The binder, an antibody Fv, covered a helical surface on a DUF2018 family protein from Campylobacterales, where acidic side chains bordered a hydrophobic patch of methionine and valine.

Target sequence: MSELQYLPLLNVEYFKAFNNTENIEIQNAVKISLMMVKGFREILDELNFDEEKLRTLQFNLDDNYEVVEEIFKTMNESEIKKNLDDLLTQMVKLEMEIGDLILEHRHAS

Starting heavy and light chains: VH: QVQLVQSGAEVKKPGASVKVSCKASGYTSRSDFYSWVRQAPGQGLEWMGWILASGALKNYAQKLQGRVTMTTDTSTSTAYMELRSLRSDDTAVYYCARAKRPYYLEDQLWGRGTLVTVSS VL: DIQMTQSPSSVSASVGDRVTITCRASQGGYAWVAWYQQKPGKAPKLLIYADDTLQSGVPSRFSGSGSGTDFTLTISSLQPEDFATYYCQQNSKGTFTFGGGTKVEIK

Structure prediction before any mutation:
């Protein structure tokens, strides 16, 4: 059995950094990211390992990443832009950790 | 079409350092990663590490930990690999490659390589 | 941590032959294996990634297969342009490892 690295995306307090933005696209992207983290937690809590659900989550992370990156590219330098840069990084980290989890489970079989 | 242009050949003495550059022309994503791979004369490929184009994440081959530093400059779309405390067995062609995410090698591109010769 | 043992180290073959190259991981192998072709003086070229997915522009005579610890690259009918050195590459937890290479030579 493998343990995932701790990521800010697994902590609901992380998302508070985005609470004060007036930009609806950023608010929506943050909400979608939070839903993905909740979904990931639910998959991990299941009795049986479900690789198909984890791969679907990886696909959805790729889609959400593209949305956030397009928003990020249009922004001037700001604290919220720095927070979005970190969010982009954390989504890559989560996708890679999901991949590692799948691989480690395959090795245990 | 993205192309990767690497810096020119270098000759170094043991104990010195070398810094190889890899410039991407064309548009790129911050989630693309640069991989560095070297090949000693007559030998196989050796993975050295990768770095995200954003510079935020990197991973080095354990054999090279402590001697290698990889960086990026997002304003110029350039990746750098610096290898310190050079030894004669570091003589190799050093390649950069760029792909869409570390686990999915879709649209991978390779530079032409940079020969680094380490001799006394 | 994972070692990739590639075999054979070389093979002599004729145009039209079926060529099979294998890679074995030292521990329970990772399913995301890539295969590369390299000609003298050139950078490696990706042929197959994610075990069996053909890179765009690569001829269908190349195929990849395998799971667990054992992975295979097959060239179903060798062509003159296929004489080259081939490498497998395995990814485990963002750490990549190449096999030692297989040189495919004219018989």
């Amino acid at each position: 059995m493998s343990e995932l690295q701790y990521l800010p995306l697994l902590n609901v307090e992380y998302f508070k950094a985005f609470n004060n933005t007036e930009n609806i696209e950023i608010q929506n992207a943050v909400k979608i990211s939070l839903m993905m983290v909740k979904g990931f937690r639910e998959i991990l809590d299941e009795l049986n390992f479900d690789e198909e659900k984890l791969r679907t989550l990886q696909f959805n992370l790729d889609d959400n990443y593209e949305v956030v990156e397009e928003i990020f590219k249009t922004m001037n330098e700001s604290e919220i832009k720095k927070n979005l840069d970190d969010l982009l990084t954390q989504m890559v980290k989560l996708e890679m950790e999901i991949g590692d989890l799948i691989l480690e489970h395959r090795h245990a079989s | 079409q993205v192309q990767l242009v690497q810096s020119g050949a270098e000759v170094k003495k043991p104990g010195a350092s070398v810094k190889v550059s890899c410039k991407a022309s064309g548009y790129t994503s911050r989630s693309d990663f640069y991989s560095w791979v070297r090949q000693a004369p007559g030998q196989g490929l050796e993975w050295m590490g990768w770095i995200l184009a954003s510079g935020a994440l990197k991973n080095y081959a354990q054999k090279l930990q402590g001697r290698v530093t990889m960086t990026t400059d997002t304003s110029t779309s350039t990746a750098y690999m610096e290898l310190r405390s050079l030894r004669s067995d570091d003589t190799a062609v050093y390649y950069c490659a760029r792909a869409k995410r570390p686990y999915y090698l879709e649209d991978q591109l390779w530079g032409r390589g940079t020969l680094v010769t380490v001799s006394s | 941590d994972i070692q990739m043992t590639q075999s054979p180290s070389s093979v002599s073959a004729s145009v039209g032959d079926r060529v099979t190259i294998t890679c074995r991981a030292s521990q329970g192998g990772y399913a995301w294996v890539a295969w590369y072709q390299q000609k003298p003086g050139k950078a490696p070229k990706l042929l197959i990634y994610a075990d069996d997915t053909l890179q765009s522009g690569v001829p269908s005579r190349f195929s990849g297969s395998g799971s667990g610890t054992d992975f295979t690259l097959t060239i179903s009918s060798l062509q003159p342009e296929d004489f080259a050195t081939y490498y497998c590459q395995q990814n485990s937890k963002g750490t990549f490892t190449f096999g030692g290479g297989t040189k495919v030579e004219i018989k």

At the start, heavy-chain CDR-H1 lay against target Y65, E69 and F72, CDR-H2 covered T89, V92, K93 and M96, and CDR-H3 spanned D62, E95, M96 and D100. Numbering runs sequentially along each chain and follows no antibody scheme. All structures and changes in binding described here were computed, not measured.

## Variant 1: heavy-chain 57 and 101

Swapping in heavy-chain L57T and R101Y gave a far weaker predicted binder than the starting design, which remained the current lead. L57 had rested on target T89, V92 and K93, and R101 had formed salt bridges with target D62 and E95. The variant could not be placed reliably, but threonine offers less hydrophobic surface and tyrosine has no positive charge, so either may have hurt.

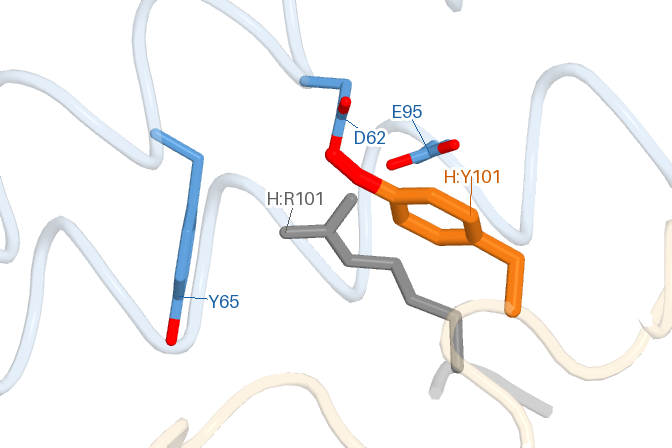
Heavy-chain R101Y near target D62, Y65 and E95, with the old side chain gray, the new one orange and target residues blue. In every panel, a dashed line is a polar contact in that particular model; the description keeps to bonds found in a majority of the models.

## Variant 2: heavy-chain 103 and 104

With heavy-chain Y103R and Y104D, predicted binding weakened. Y103 had lain on target M96, G99 and D100 and hydrogen-bonded to D100; arginine paired with target E95 instead. Y104 had grazed target R55 and Q58, while aspartate made no lasting contact. The new salt bridge apparently could not repay the loss of the two rings.

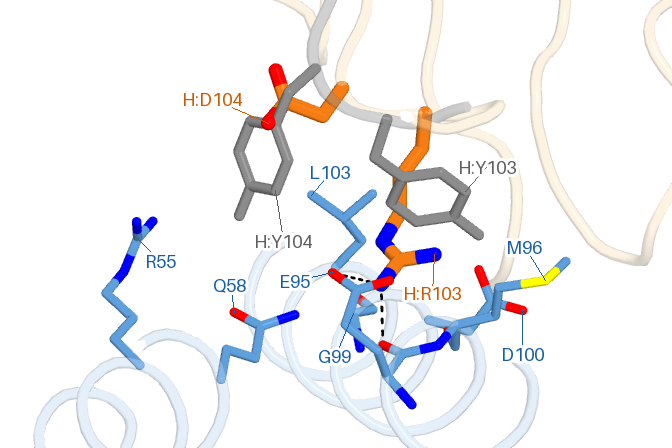
Heavy-chain Y103R and Y104D with target R55, Q58, E95, M96 and D100.

## Variant 3: heavy-chain 29 and 57

For the heavy-chain S29G and L57R mutant, computed binding was greatly diminished. No dependable pose emerged. Glycine removed the hydroxyl of a serine that had hydrogen-bonded to target E69, and arginine brought positive charge to a position beside target V92 and K93. Both were plausible costs.

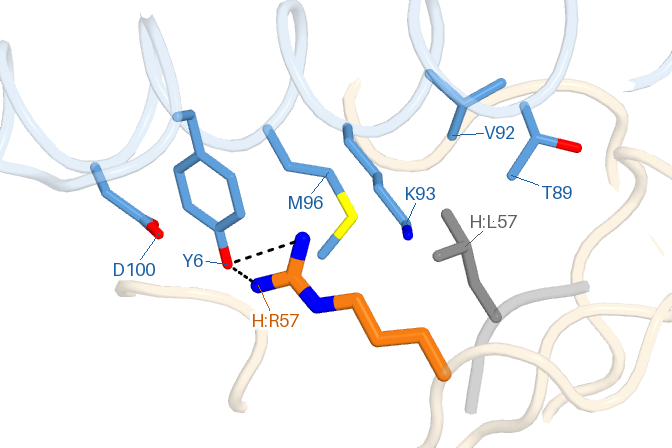
Heavy-chain L57R with target T89, V92, K93 and M96.

## Variant 4: heavy-chain 31 and 57

Next to the current lead, the heavy-chain S31R and L57I variant was predicted to bind better, and it took over as lead. S31 had only leaned on target Y65. Arginine kept that contact and added a backbone hydrogen bond to Y65 and a salt bridge with target D62. Isoleucine covered the same residues as leucine, and heavy-chain L52 gained contact with target V92. The contacts pointed to R31, though it was not tested alone.

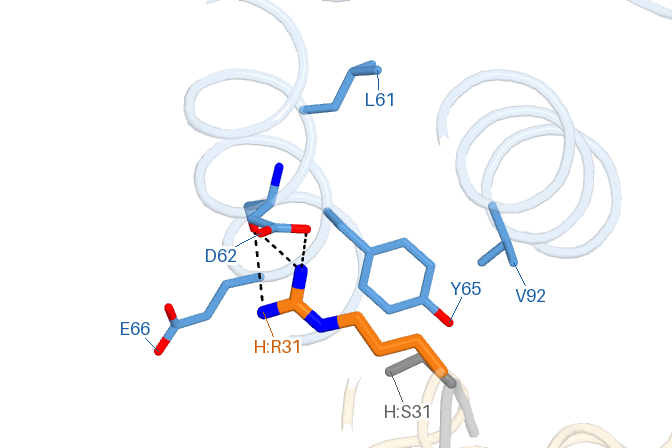
Heavy-chain S31R with target D62, Y65 and E66.

## Variant 5: heavy-chain 57 and light-chain 29

Heavy-chain I57L and light-chain G29I yielded a modelled binder about equivalent to the current lead, and were not kept. Both isomers at 57 covered target T89, V92 and K93. G29 had skimmed target L103, E104 and H107, whereas isoleucine found no stable partner. Heavy-chain Y104 gained a hydrogen bond to target R55, with no evident net benefit.

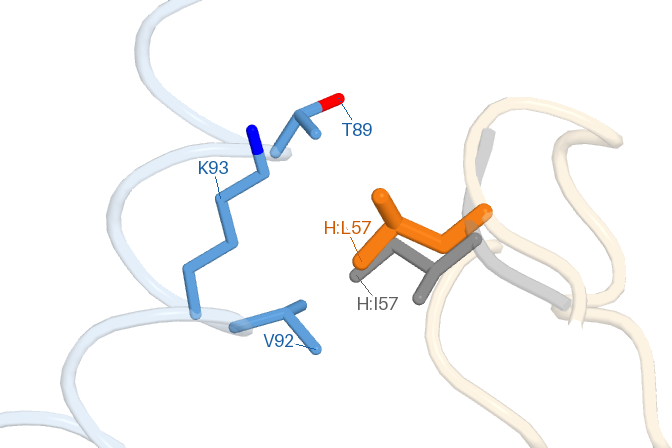
Heavy-chain I57L with target T89, V92 and K93.

## Variant 6: heavy-chain 104 and light-chain 31

Heavy-chain Y104H and light-chain A31I left predicted affinity essentially unchanged, so the current lead stood. Histidine lost the tyrosine's packing and hydrogen bond with target Q58, suggesting that these mattered little. Light-chain 31 kept its backbone hydrogen bond to target H107 with either side chain.

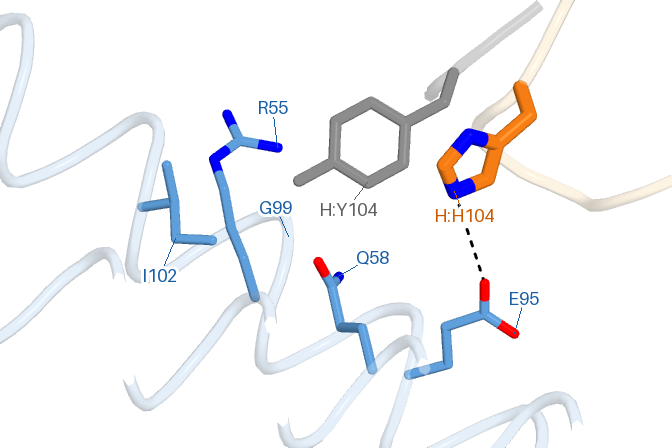
Heavy-chain Y104H with target R55, Q58 and E95.

## Variant 7: heavy-chain 57 and light-chain 53

Swapping in heavy-chain I57L and light-chain T53K produced a stronger predicted binder, which became the current lead. Position 57 kept its partners, and neither residue at 53 touched the target consistently. Heavy-chain R101 gained packing on target F59, and the bond from heavy-chain Y104 to target R55 reappeared. Since I57L had brought no net gain in variant 5, lysine may have helped through long-range attraction to the acidic target, but direct contacts did not settle the cause.

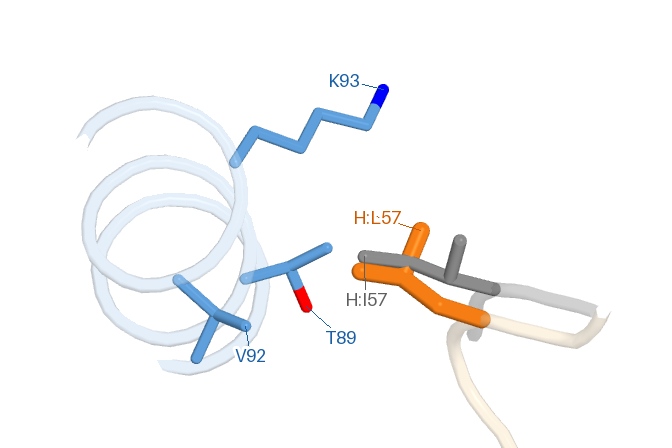
Heavy-chain I57L against target T89, V92 and K93.

## Variant 8: heavy-chain 31 and 102

With heavy-chain R31S and P102L, modelled binding weakened sharply. Serine still touched target Y65 but lost the backbone bond and the salt bridge to target D62. P102 had nestled against target E95 and M96, whereas leucine only brushed M96. Light-chain contacts with target G99 and H107 also vanished, suggesting that the disturbance had spread.

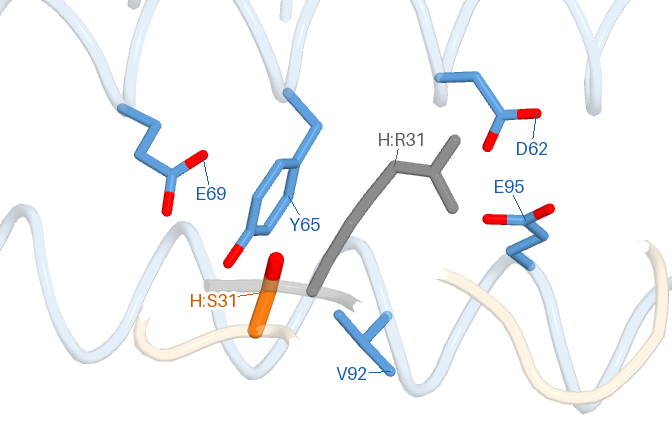
Heavy-chain R31S with target D62, Y65 and E69.

## Variant 9: heavy-chain 56 and 57

In the heavy-chain A56I and L57F mutant, predicted binding was much diminished. Position 56 moved from target T89 to V92 and K93, while phenylalanine left T89 and V92 to sit on K93 and M96. Heavy-chain R30 lost target E69 and F72, although heavy-chain Y27 picked up E69 and K73. The added bulk probably pushed the binder out of register.

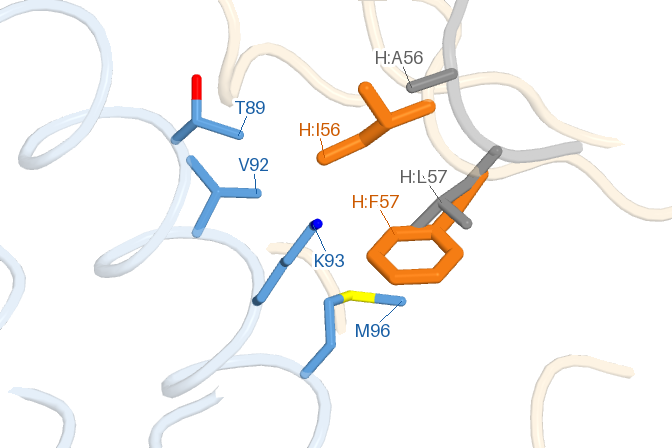
Heavy-chain A56I and L57F with target T89, V92, K93 and M96, the old binder laid onto the new pose.

## Variant 10: heavy-chain 31 and 33

Next to the current lead, the heavy-chain R31N and F33E variant was predicted to bind far worse. Asparagine hydrogen-bonded to target Y65 and touched T89 and V92, but the D62 salt bridge was gone. Neither residue at 33 held a steady contact. The pose shifted, and heavy-chain R30 lost target E69 and F72. Removing a positive charge while adding a negative one likely suited this acidic surface poorly.

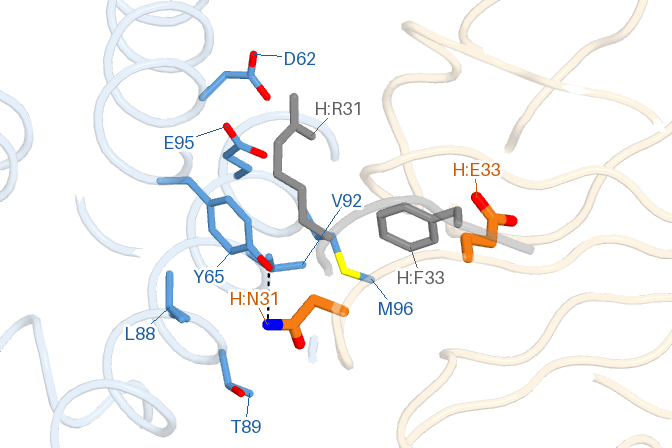
Heavy-chain R31N and F33E with target D62, Y65, T89, V92 and M96.

## Variant 11: heavy-chain 103 and light-chain 93

Heavy-chain Y103D and light-chain K93R yielded a looser binder in the prediction. Aspartate gave up the ring's contacts with target M96 and D100 and only glanced off Q58 and G99. At light-chain 93, arginine replaced a backbone hydrogen bond to target D100 with salt bridges to D100 and E104. As in variant 2, new charge pairs seemed unable to offset the missing tyrosine.

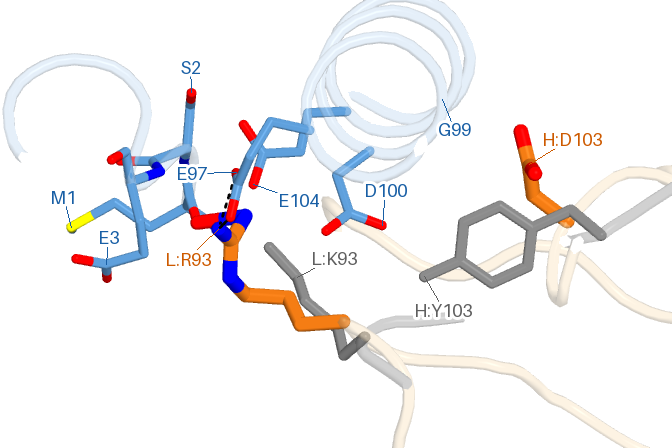
Light-chain K93R and heavy-chain Y103D with target G99, D100 and E104.

## Variant 12: heavy-chain 57 and 103

Heavy-chain L57Q and Y103S lowered computed affinity greatly. The complex could not be modelled with confidence. Polar side chains had replaced both the leucine over target V92 and the ring over target M96, presumably leaving the hydrophobic patch poorly covered.

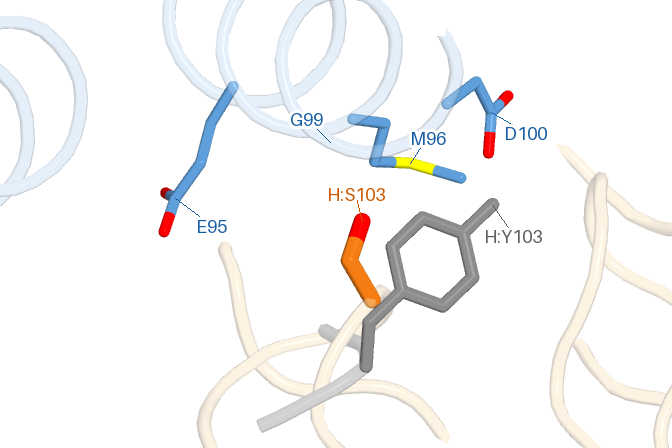
Heavy-chain Y103S with target E95, M96, G99 and D100.

## Variant 13: heavy-chain 102 and light-chain 91

Swapping in heavy-chain P102L and light-chain N91D left a weaker predicted binder. Leucine again lost target E95 and scarcely reached M96, while aspartate dropped the asparagine's faint contact with target L103. Packing by heavy-chain R30 on target E69 and heavy-chain R31 on target D62 also went. Proline's rigid ring may have held CDR-H3 in shape.

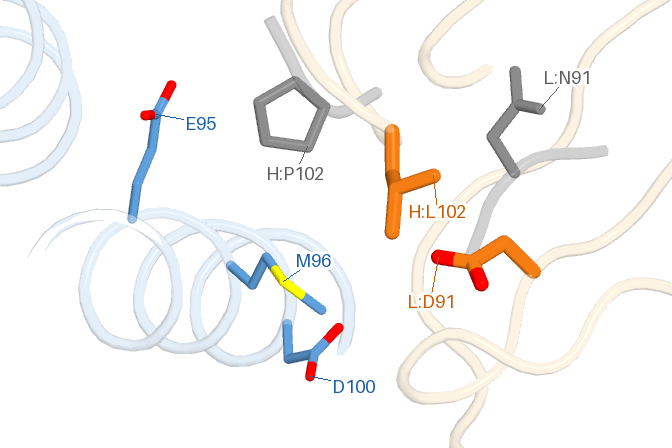
Heavy-chain P102L and light-chain N91D with target E95, M96 and D100.

## Variant 14: heavy-chain 30 and light-chain 28

With heavy-chain R30K and light-chain G28P, predicted binding improved, making this the current lead. Lysine kept the backbone hydrogen bond and packing with target E69 but lost F72 and the D85 salt bridge. Proline settled against target H107, which glycine had hardly reached, and may have stiffened CDR-L1. Heavy-chain R101 also gained packing on target D62. Neither substitution could be credited alone.

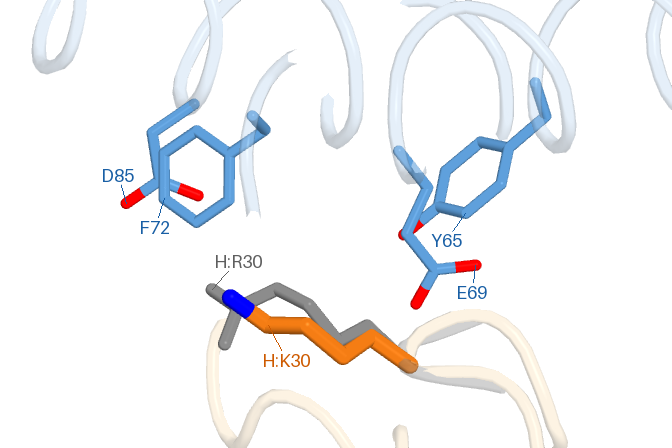
Heavy-chain R30K with target Y65, E69, F72 and D85.

## Variant 15: heavy-chain 30 and 102

For the heavy-chain K30R and P102L mutant, modelled binding was diminished. Arginine recovered target F72 and D85, while leucine kept target M96 but lost E95. Light-chain W32 lost its packing on target R55, and light-chain K93 its backbone bond to target D100. Every variant carrying P102L had fallen behind, making it the likelier cause.

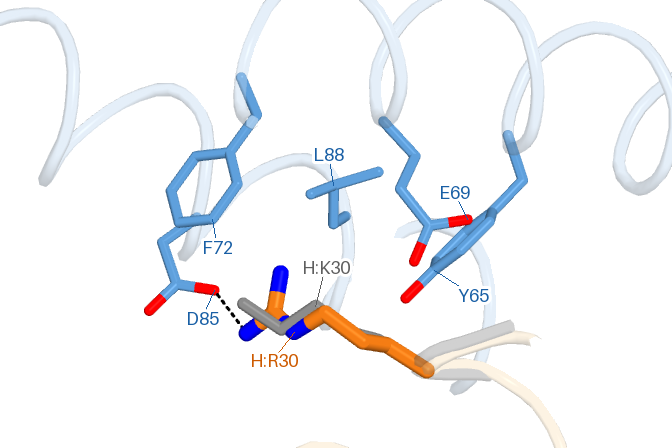
Heavy-chain K30R with target Y65, E69, F72 and D85.

## What the target favored

Variant 14 was the best design overall, with a confidently modelled interface and far better predicted binding than the start. It carried heavy-chain R30K and S31R and light-chain G28P and T53K.

Final heavy and light chains: VH: QVQLVQSGAEVKKPGASVKVSCKASGYTSKRDFYSWVRQAPGQGLEWMGWILASGALKNYAQKLQGRVTMTTDTSTSTAYMELRSLRSDDTAVYYCARAKRPYYLEDQLWGRGTLVTVSS VL: DIQMTQSPSSVSASVGDRVTITCRASQPGYAWVAWYQQKPGKAPKLLIYADDKLQSGVPSRFSGSGSGTDFTLTISSLQPEDFATYYCQQNSKGTFTFGGGTKVEIK

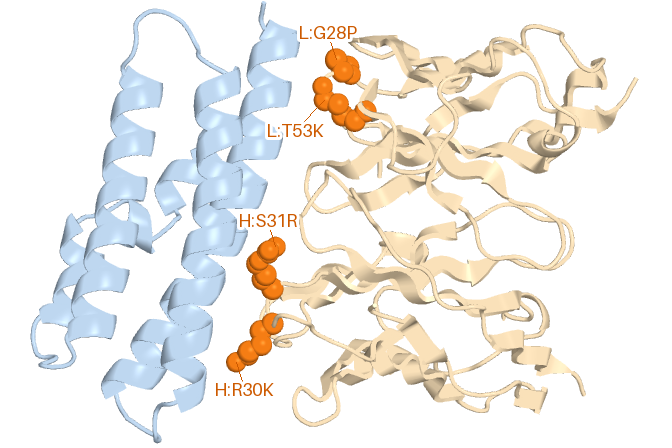
The whole final complex, with the target pale blue, the binder pale orange and side chains that differ from the start as orange spheres.

Because substitutions came in pairs, preferences at single positions remained inferences. The predictions favored arginine at heavy-chain 31 and 101, facing target D62 and, for 101, also E95. Over the hydrophobic patch, they favored leucine or isoleucine at heavy-chain 57 against target T89, V92 and K93, proline at heavy-chain 102 against M96, and tyrosine at heavy-chain 103 spanning M96 and D100.

At the edges, the best design placed heavy-chain K30 on target E69, light-chain P28 on H107 and light-chain W32 on R55, I102, L103 and R106, with light-chain K53 possibly helping from a distance. Heavy-chain 104 appeared to tolerate histidine.

The predictions argued against polar or charged residues at heavy-chain 57, extra bulk across 56 and 57, leucine at 102, and trading the ring at 103 for a salt bridge. Every variant that added an acidic residue also fared worse. Positive charge seemed to help only when the hydrophobic patch stayed covered.